# Shaping a minibinder for a transglutaminase-like protein

The target is a transglutaminase-like domain-containing protein from a Lentisphaerota bacterium, possibly just one domain of it.

Target sequence: MEGVKTRLPATIAKVLLAAAIVLPHGAQAGGEENGRAVHSVGWFRRHFGRLTWEEIVNCSESPRDVAAFVGRQVRYEQDEGDEWSNGRTVMERGYGDCEDYAAAVVELCREKGFDARFLVFFDAEHQAGHAVAAGEWRGRMWVSSNGAFAQVRSFEEIRRVVARELGVRPSAVVQIPESAVRAMRVAEKTR

Starting minibinder, 65 residues: DLEQTFKELQEIYKLYEDPSEEFKEAYEKFKKEMKSTDDDNEKYEIIYDFVKSLAKEDMEKEEQQ

In silico complex, binder last:
């Protein structure tokens, strides 16, 4: 009985976070909206009000701020169909699933000039996909899932955060390419 | 794009060191089937099945600890 094999916990870690995320054309550095309306966002609206896309970009000083604004303004809703919504549409309509939360965070972060990546995982126990935003800011890595935000030390920690959120073992959570999301959703519908 | 997904899944497979024989067979089947069909609905199912094979390999390798 040969029980010794090369372990592959690093196999997931070898899947690079640097997968290029092709975003809609809204991911520009430097905003045109530096007028008085943006500077007039008061404490109350900032903490309890609903902000525009441009106001969120201008008021955010970190990816944590972006995730907080998205989490406050987007209500989770799973039955939005198969279409991939961009972050601006998500923020305007005010609801979405995990993919929509992640898209909003990534796109807002990138428009502000923060490093942000869209990551997708397959949950083998529930046979479902899960999407998060992740990146690096001031020498520290972060992940945002469904409006929550956490600092992490590695991309392997991101997988563990996702597993804990989904209530499954880390080994049940497999990173897949973003380009596979549509295929997974289409196949799930026909079953 | 299904062609891009096919390429990216092949790159992910290459990250596995010492894949099980069952996983090697799943990968060869995946490649063969993706190349032999023009039907997008079939390609979606082939991709789905291969992603499940990735998860199975990871779970089985972890359990061998």
């Amino acid at each position: 009985m040969e029980g010794v094999k090369t372990r592959l916990p690093a196999t997931i870690a070898k899947v690079l976070l640097a997968a290029a995320i092709v975003l809609p054309h809204g991911a520009q550095a430097g905003g045109e909206e530096n007028g008085r309306a943006v500077h007039s966002v008061g404490w109350f609206r900032r903490h309890f009000g609903r902000l525009t896309w441009e106001e969120i970009v201008n008021c955010s000083e970190s990816p944590r701020d972006v995730a907080a604004f998205v989490g406050r303004q987007v209500r989770y809703e799973q039955d939005e169909g198969d279409e991939w919504s961009n972050g601006r549409t998500v923020m305007e309509r005010g609801y979405g699933d995990c993919e929509d939360y992640a898209a909003a965070v990534v796109e807002l972060c990138r428009e502000k000039g923060f490093d942000a990546r869209f990551l997708v995982f397959f949950d083998a126990e529930h046979q479902a996909g899960h999407a998060v935003a992740a990146g690096e800011w001031r020498g520290r890595m972060w992940v945002s899932s469904n409006g929550a935000f956490a600092q992490v030390r590695s991309f392997e920690e991101i997988r563990r955060v996702v597993a804990r959120e989904l209530g499954v073992r880390p080994s049940a959570v497999v990173q897949i390419p973003e380009s596979a999301v549509r295929a997974m959703r289409v196949a799930e519908k026909t079953r | 794009d299904l062609e891009q997904t096919f390429k990216e899944l092949q790159e992910i497979y290459k990250l596995y060191e010492d894949p099980s024989e069952e996983f090697k067979e799943a990968y060869e089947k995946f490649k063969k089937e993706m190349k032999s069909t023009d039907d997008d609905n079939e390609k979606y199912e082939i991709i789905y099945d291969f992603v499940k094979s990735l998860a199975k390999e990871d779970m089985e390798k972890e359990e061998q600890q």

The site on the target mixes nonpolar residues, including Phe122, Pro177, Ala183 and Met184, with polar ones such as Gln127, Ser171 and Ser179, and the positively charged Arg159, Arg169 and Arg191. All structures and binding outcomes here are computed, not measured. Each round is compared with the reference, the best design so far.

## Round 1

The binder takes leucine in place of Lys52 and asparagine in place of Asp58, both in helix 3. Neither original residue has assignable contacts, because the starting design cannot be placed reliably on the target.

The result is a far better predicted binder and becomes the reference. Leu52 rests against target Phe122 and Gln127, and Asn58 against target Leu8. Leucine plausibly suits an aromatic neighbor better than lysine does, though either swap could be responsible.

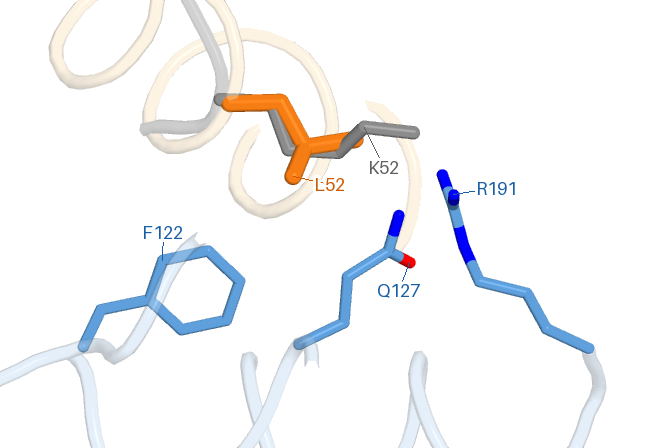
Leucine (orange) in place of Lys52 (gray), with target Phe122, Gln127 and Arg191 (blue). Each close-up shows one of several predicted models, with close polar atoms joined by dashes; the description keeps to bonds found in a majority of the models.

## Round 2

Tryptophan goes in place of Tyr44, which lies against target Ala183, Val186 and Ala187, and isoleucine in place of Asn58, which meets target Leu8.

This is a far poorer predicted binder, with no dependable placement. The larger ring may not fit, or position 58 may need its amide.

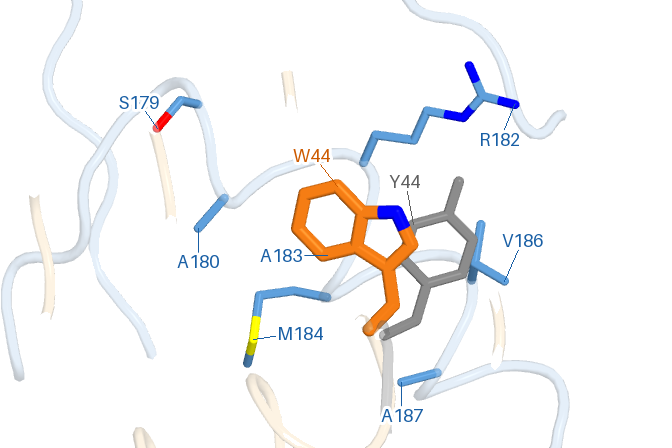
Tryptophan in place of Tyr44, overlaid on the reference pose, with target Ala183, Val186 and Ala187.

## Round 3

The swaps are threonine in place of Asp18, a loop residue without lasting target contact, and arginine in place of Leu52, which touches target Phe122 and Gln127.

They make a poorer predicted binder that sits differently. Arg52 still meets Phe122 and hydrogen-bonds to Gln127, but its charge lies near target Arg191, so repulsion is a likely cost.

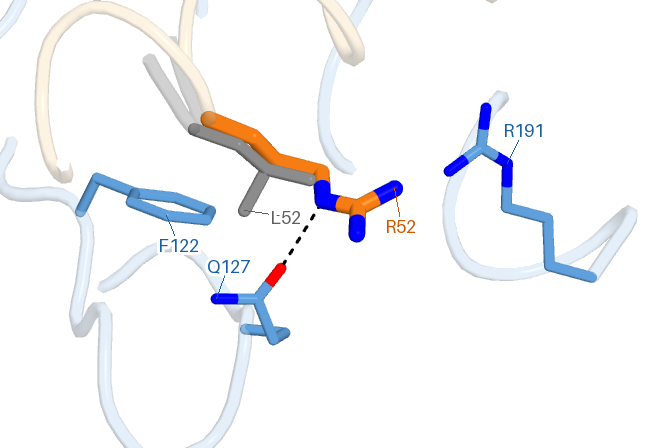
Arginine in place of Leu52, with target Phe122, Gln127 and Arg191.

## Round 4

Helix 3 receives tryptophan in place of Ile47, which contacts target Ala183, and aspartate in place of Glu62, which hydrogen-bonds to target Ser171.

A much poorer predicted binder results, lacking a clear binding position. Tryptophan may crowd the target helix, and the shorter aspartate may fall short of the serine.

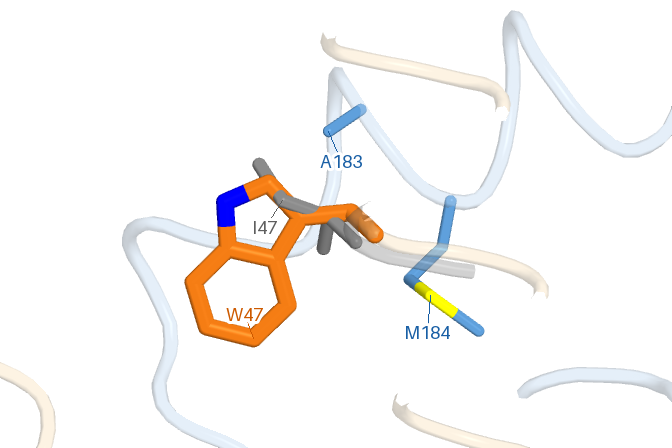
Tryptophan in place of Ile47, overlaid on the reference pose, with target Ala183 and Met184.

## Round 5

Methionine goes in place of Leu15, which grazes target Thr11 from helix 1, and asparagine in place of Glu57, a helix 3 residue with no regular target partner.

Predicted binding is about the same, and the reference stays. The binder shifts, bringing its Met59 against target Arg169. Neither new residue engages the target consistently, which may explain the tolerance.

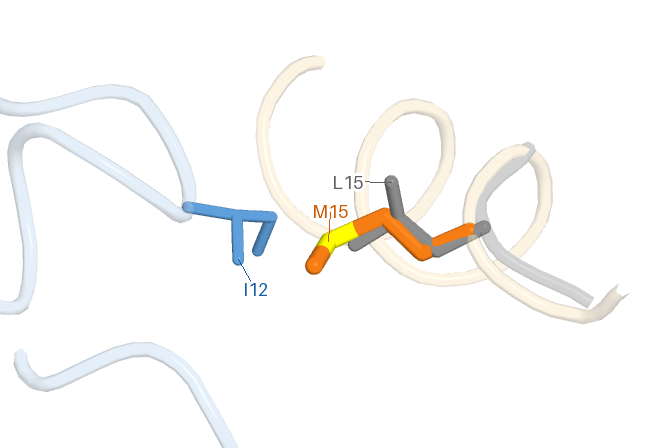
Methionine in place of Leu15, with target Ile12 and the reference overlaid on the new pose.

## Round 6

This round puts glycine in place of Asp18, off the interface, and arginine in place of Tyr44, which covers target Ala183, Val186 and Ala187.

The variant is a comparable predicted binder and is not kept. Arg44 retains Ala183 and Val186. In a shifted pose, binder Asn58 and Glu62 hydrogen-bond to the backbone of target Ser171, while binder Thr5 and Glu45 lose bonds to target Ser179 and Thr190. Gains and losses may cancel.

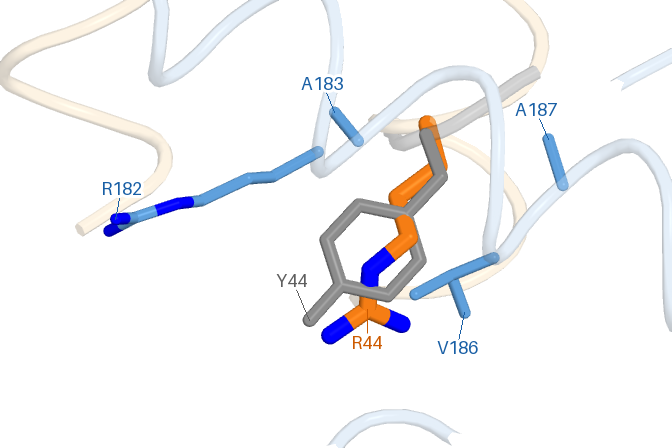
Arginine in place of Tyr44, with target Arg182, Ala183, Val186 and Ala187.

## Round 7

Helix 1 takes glutamine in place of Glu8 and valine in place of Ile12. Both original residues touch target Pro177, and Glu8 hydrogen-bonds to target Ser179.

The pair yields a poorer predicted binder, although both new residues preserve those contacts. Elsewhere the binder gains some packing, while its Thr5 loses a bond to the Ser179 backbone. The contacts offer no clear explanation.

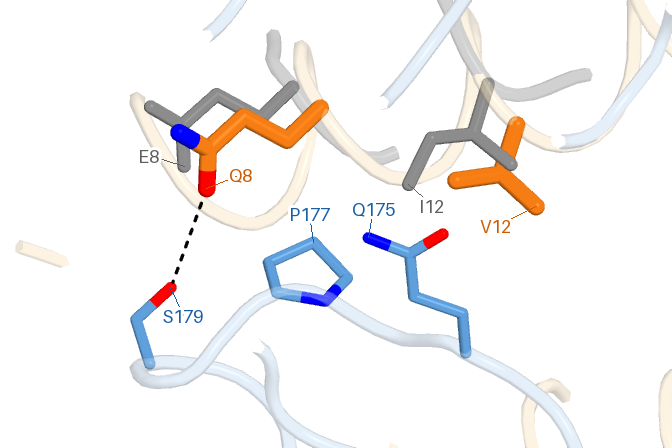
Glutamine in place of Glu8 and valine in place of Ile12, with target Gln175, Pro177 and Ser179.

## Round 8

Tyrosine comes in place of Asp49, which forms a salt bridge from helix 3 to target Arg191, and threonine in place of Asn58, next to target Leu8.

The design is a far poorer predicted binder and cannot be positioned reliably. Losing the charge pair may matter, as may putting a beta-branched residue, generally less suited to helices, at position 58.

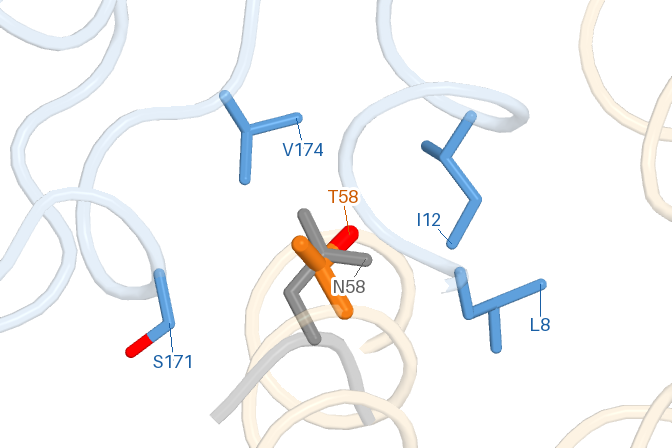
Threonine in place of Asn58, with target Leu8, Ile12, Ser171 and Val174.

## Round 9

The binder gets tryptophan in place of Leu15, which brushes target Thr11, and valine in place of Glu62, a hydrogen-bond partner of target Ser171.

It comes out a poorer predicted binder, in an altered pose. Trp15 finds no stable partner, and Val62 touches Ser171 without bonding to it. Losing the carboxylate may be the cost, even though binder Asn58 now bonds to that serine's backbone.

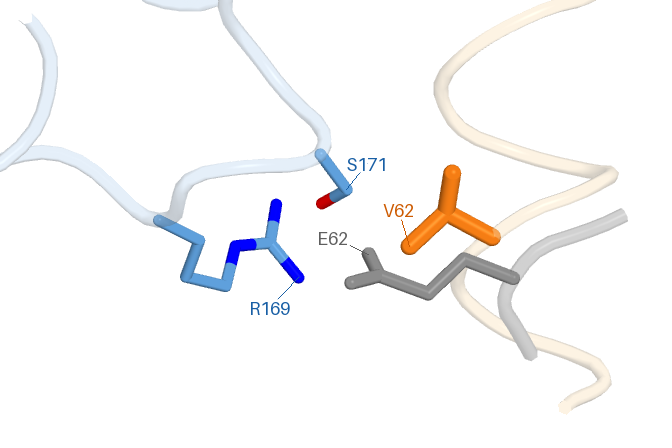
Valine in place of Glu62, with target Arg169 and Ser171.

## Round 10

Alanine stands in place of Gln4, which skims target Ser179 from helix 1, and valine in place of Tyr44, which spans target Ala183, Val186 and Ala187.

This makes a much poorer predicted binder with no trustworthy placement. Valine may be too short for a surface that tyrosine and arginine both reach, but its effect is not isolated.

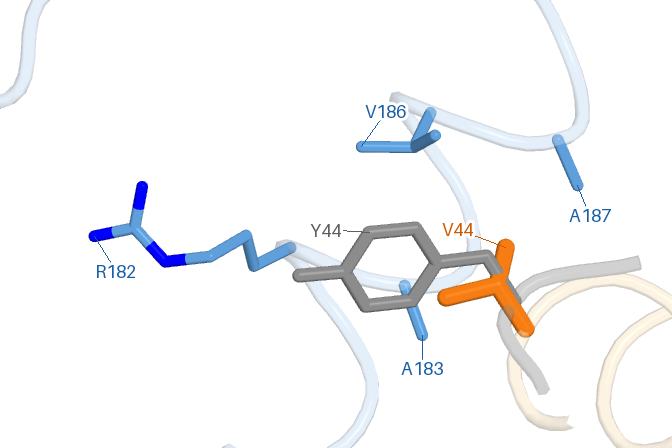
Valine in place of Tyr44, with target Ala183, Val186 and Ala187.

## Round 11

Valine goes in place of Leu52, the neighbor of target Phe122 and Gln127, and also in place of the terminal Gln65, which lightly contacts target Thr6.

The outcome is a poorer predicted binder. The pose moves, Val52 keeps only Phe122, and Val65 has no persistent contact. Nonpolar character alone seems insufficient at position 52, where leucine's reach may count.

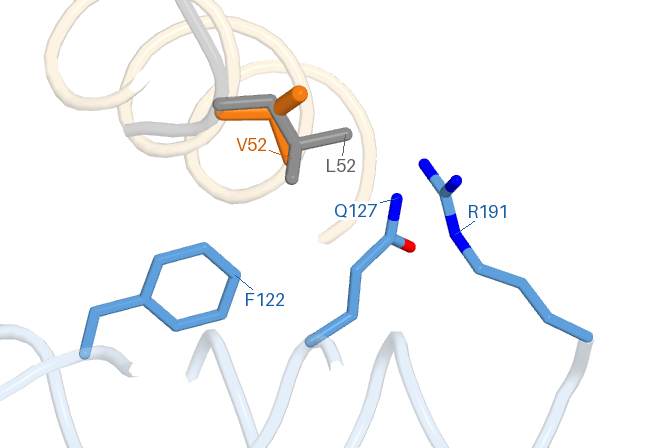
Valine in place of Leu52, with target Phe122, Gln127 and Arg191.

## Round 12

The swaps are arginine in place of Leu9, which leans on target Pro177 from helix 1, and tyrosine in place of Pro19, in a loop off the interface.

Together they give a far poorer predicted binder whose position is uncertain. A charge may disrupt the nonpolar contact, or removing proline may reshape the binder's loop.

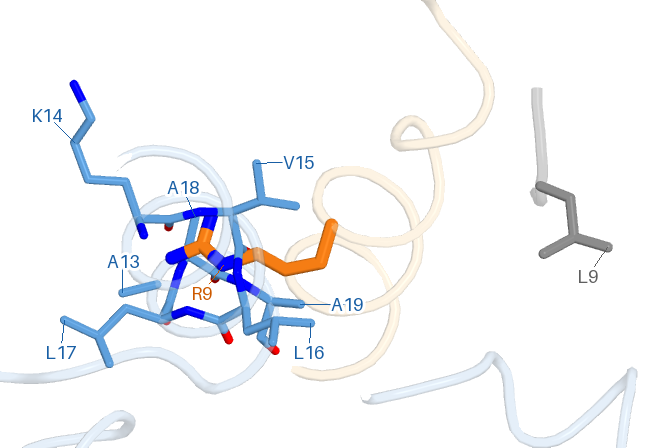
Arginine in place of Leu9, overlaid on the reference pose, with target Ala13 through Ala19.

## Round 13

Helix 3 takes lysine in place of Tyr48 and serine in place of Asp49. The tyrosine nestles among target Phe122, Met184, Ala187, Glu188 and Arg191, and the aspartate pairs with Arg191.

This variant is a poorer predicted binder. Lys48 touches only Met184, and Ser49 has no regular partner. Losing the ring's broad packing, the salt bridge or both probably accounts for the decline.

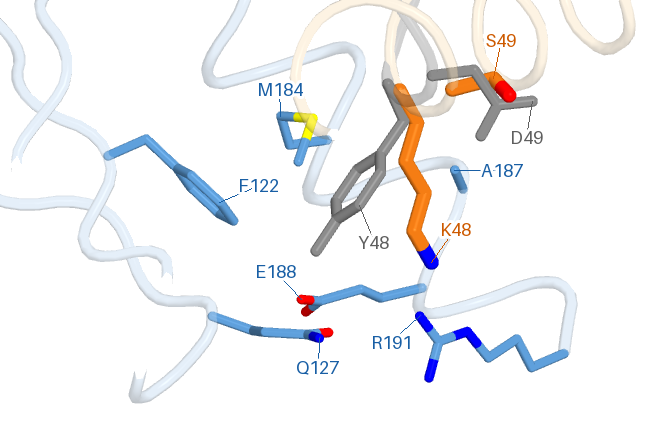
Lysine in place of Tyr48 and serine in place of Asp49, with target Phe122, Met184, Glu188 and Arg191.

## Round 14

Arginine again goes in place of Tyr44, beside target Ala183, Val186 and Ala187, now with glutamate in place of Met59, which touches target Ser171 and Ala172 from helix 3.

The combination is a better predicted binder and becomes the reference. The pose adjusts, Arg44 lies against Ala183 and Val186, and Glu59 forms a salt bridge with target Arg169. Since the Arg44 variant in round 6 changes little, the new charge pair is the likelier contributor, though it is not tested alone.

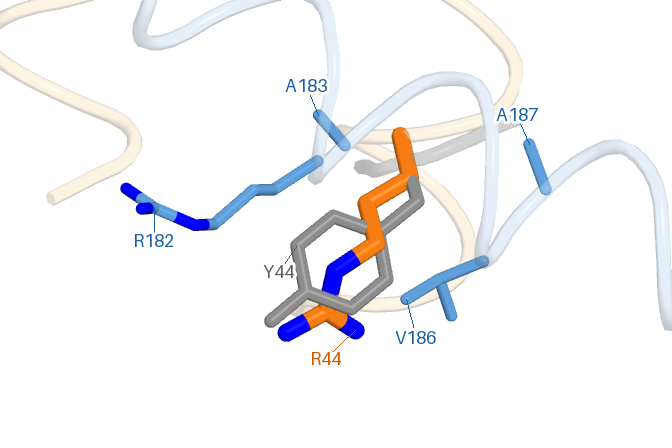
Arginine in place of Tyr44, with target Arg182, Ala183, Val186 and Ala187.

## Round 15

Valine goes in place of Ile12, which now contacts target Gln175, Ile176 and Pro177, and aspartate in place of Glu57, which lacks a consistent target contact.

A better predicted binder emerges, and both swaps enter the reference. Val12 keeps only Pro177, and Asp57 stays off the interface. As the binder resettles, its Leu9 and Ile47 meet target Ala180 and its Ala55 meets target Phe122, while some contact with target Ser171 is lost. The new seating may explain the gain. Val12 also appears in the poorer design of round 7, so it is no general improvement.

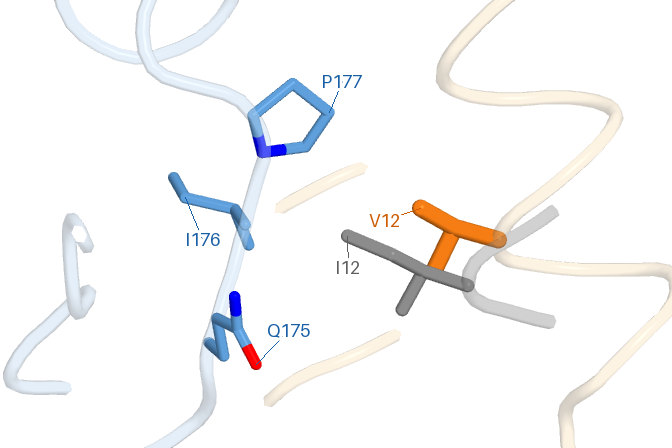
Valine in place of Ile12, with target Gln175, Ile176 and Pro177.

## Round 16

Helix 3 receives phenylalanine in place of Arg44, which rests on target Ala183 and Val186, and alanine in place of Glu45, now salt-bridged to target Arg191.

The result is a far poorer predicted binder. Phe44 adds contact with target Ala187, but Ala45 only grazes Ala187 and Arg191, and binder Tyr48 loses its hydrogen bond to target Glu188. Extra packing apparently fails to offset the lost polar interactions.

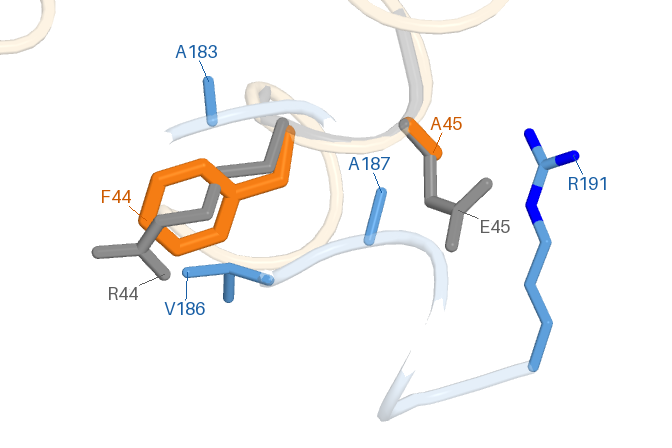
Phenylalanine in place of Arg44 and alanine in place of Glu45, with target Ala183, Val186, Ala187 and Arg191 and the reference overlaid on the new pose.

## Round 17

Glutamate comes in place of Val51, which sits against target Phe122, Ile176 and Met184, and arginine in place of Glu62, which pairs with target Arg159 and touches target Ser171.

These helix 3 swaps make a much poorer predicted binder, without a credible placement. Either could be responsible, since one puts a charge into a nonpolar patch and the other turns a likely attraction into repulsion.

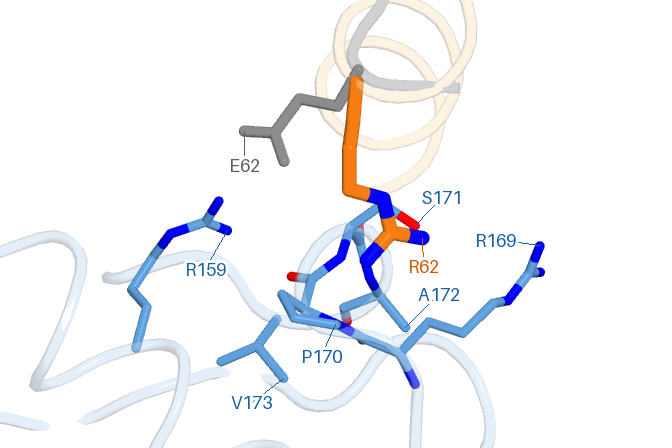
Arginine in place of Glu62, overlaid on the reference pose, with target Arg159, Arg169 and Ser171.

## What the target wants

The best design is that of round 15, a far better predicted binder than the start, with a confidently modelled interface. It carries Val12, Arg44, Leu52, Asp57, Asn58 and Glu59.

Final sequence: DLEQTFKELQEVYKLYEDPSEEFKEAYEKFKKEMKSTDDDNEKREIIYDFVLSLAKDNEEKEEQQ

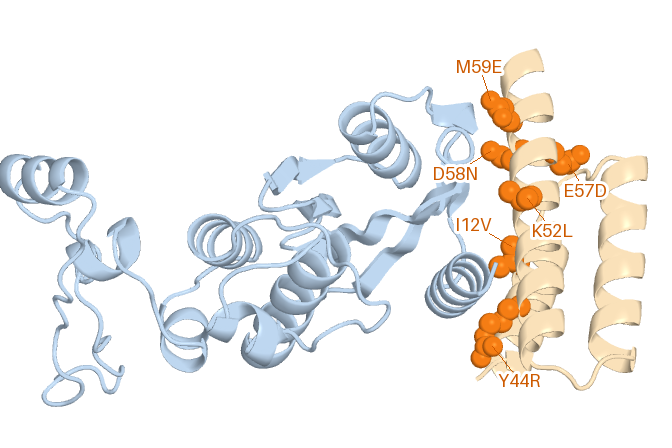
The final complex, with the target pale blue, the binder pale orange and side chains that differ from the start as orange spheres.

The predictions favor a largely nonpolar center on helix 3. Binder Ile47, Tyr48, Val51, Leu52 and Ala55 together cover target Phe122, Ile176, Ala180, Ala183 and Met184, and the tyrosine also bonds to target Glu188. From helix 1, the aliphatic Leu9 and Val12 meet target Pro177, while the polar Thr5 and Glu8 bond to target Ser179.

Around that center, they favor acidic side chains facing the target's arginines: binder Glu45 with Arg191, Glu59 and Glu63 with Arg169, and Glu62 with Arg159. Binder Asn58 hydrogen-bonds to the backbone of target Ser171, and position 44 accepts arginine or tyrosine.

Because the swaps come in pairs, the warnings are inferences. On the binder, the predictions argue against charges at 9, 51 and 52, valine at 44 or 52, tryptophan at 44 or 47, beta-branched residues at 58, and giving up the ring at 48 or the acids at 45, 49 and 62.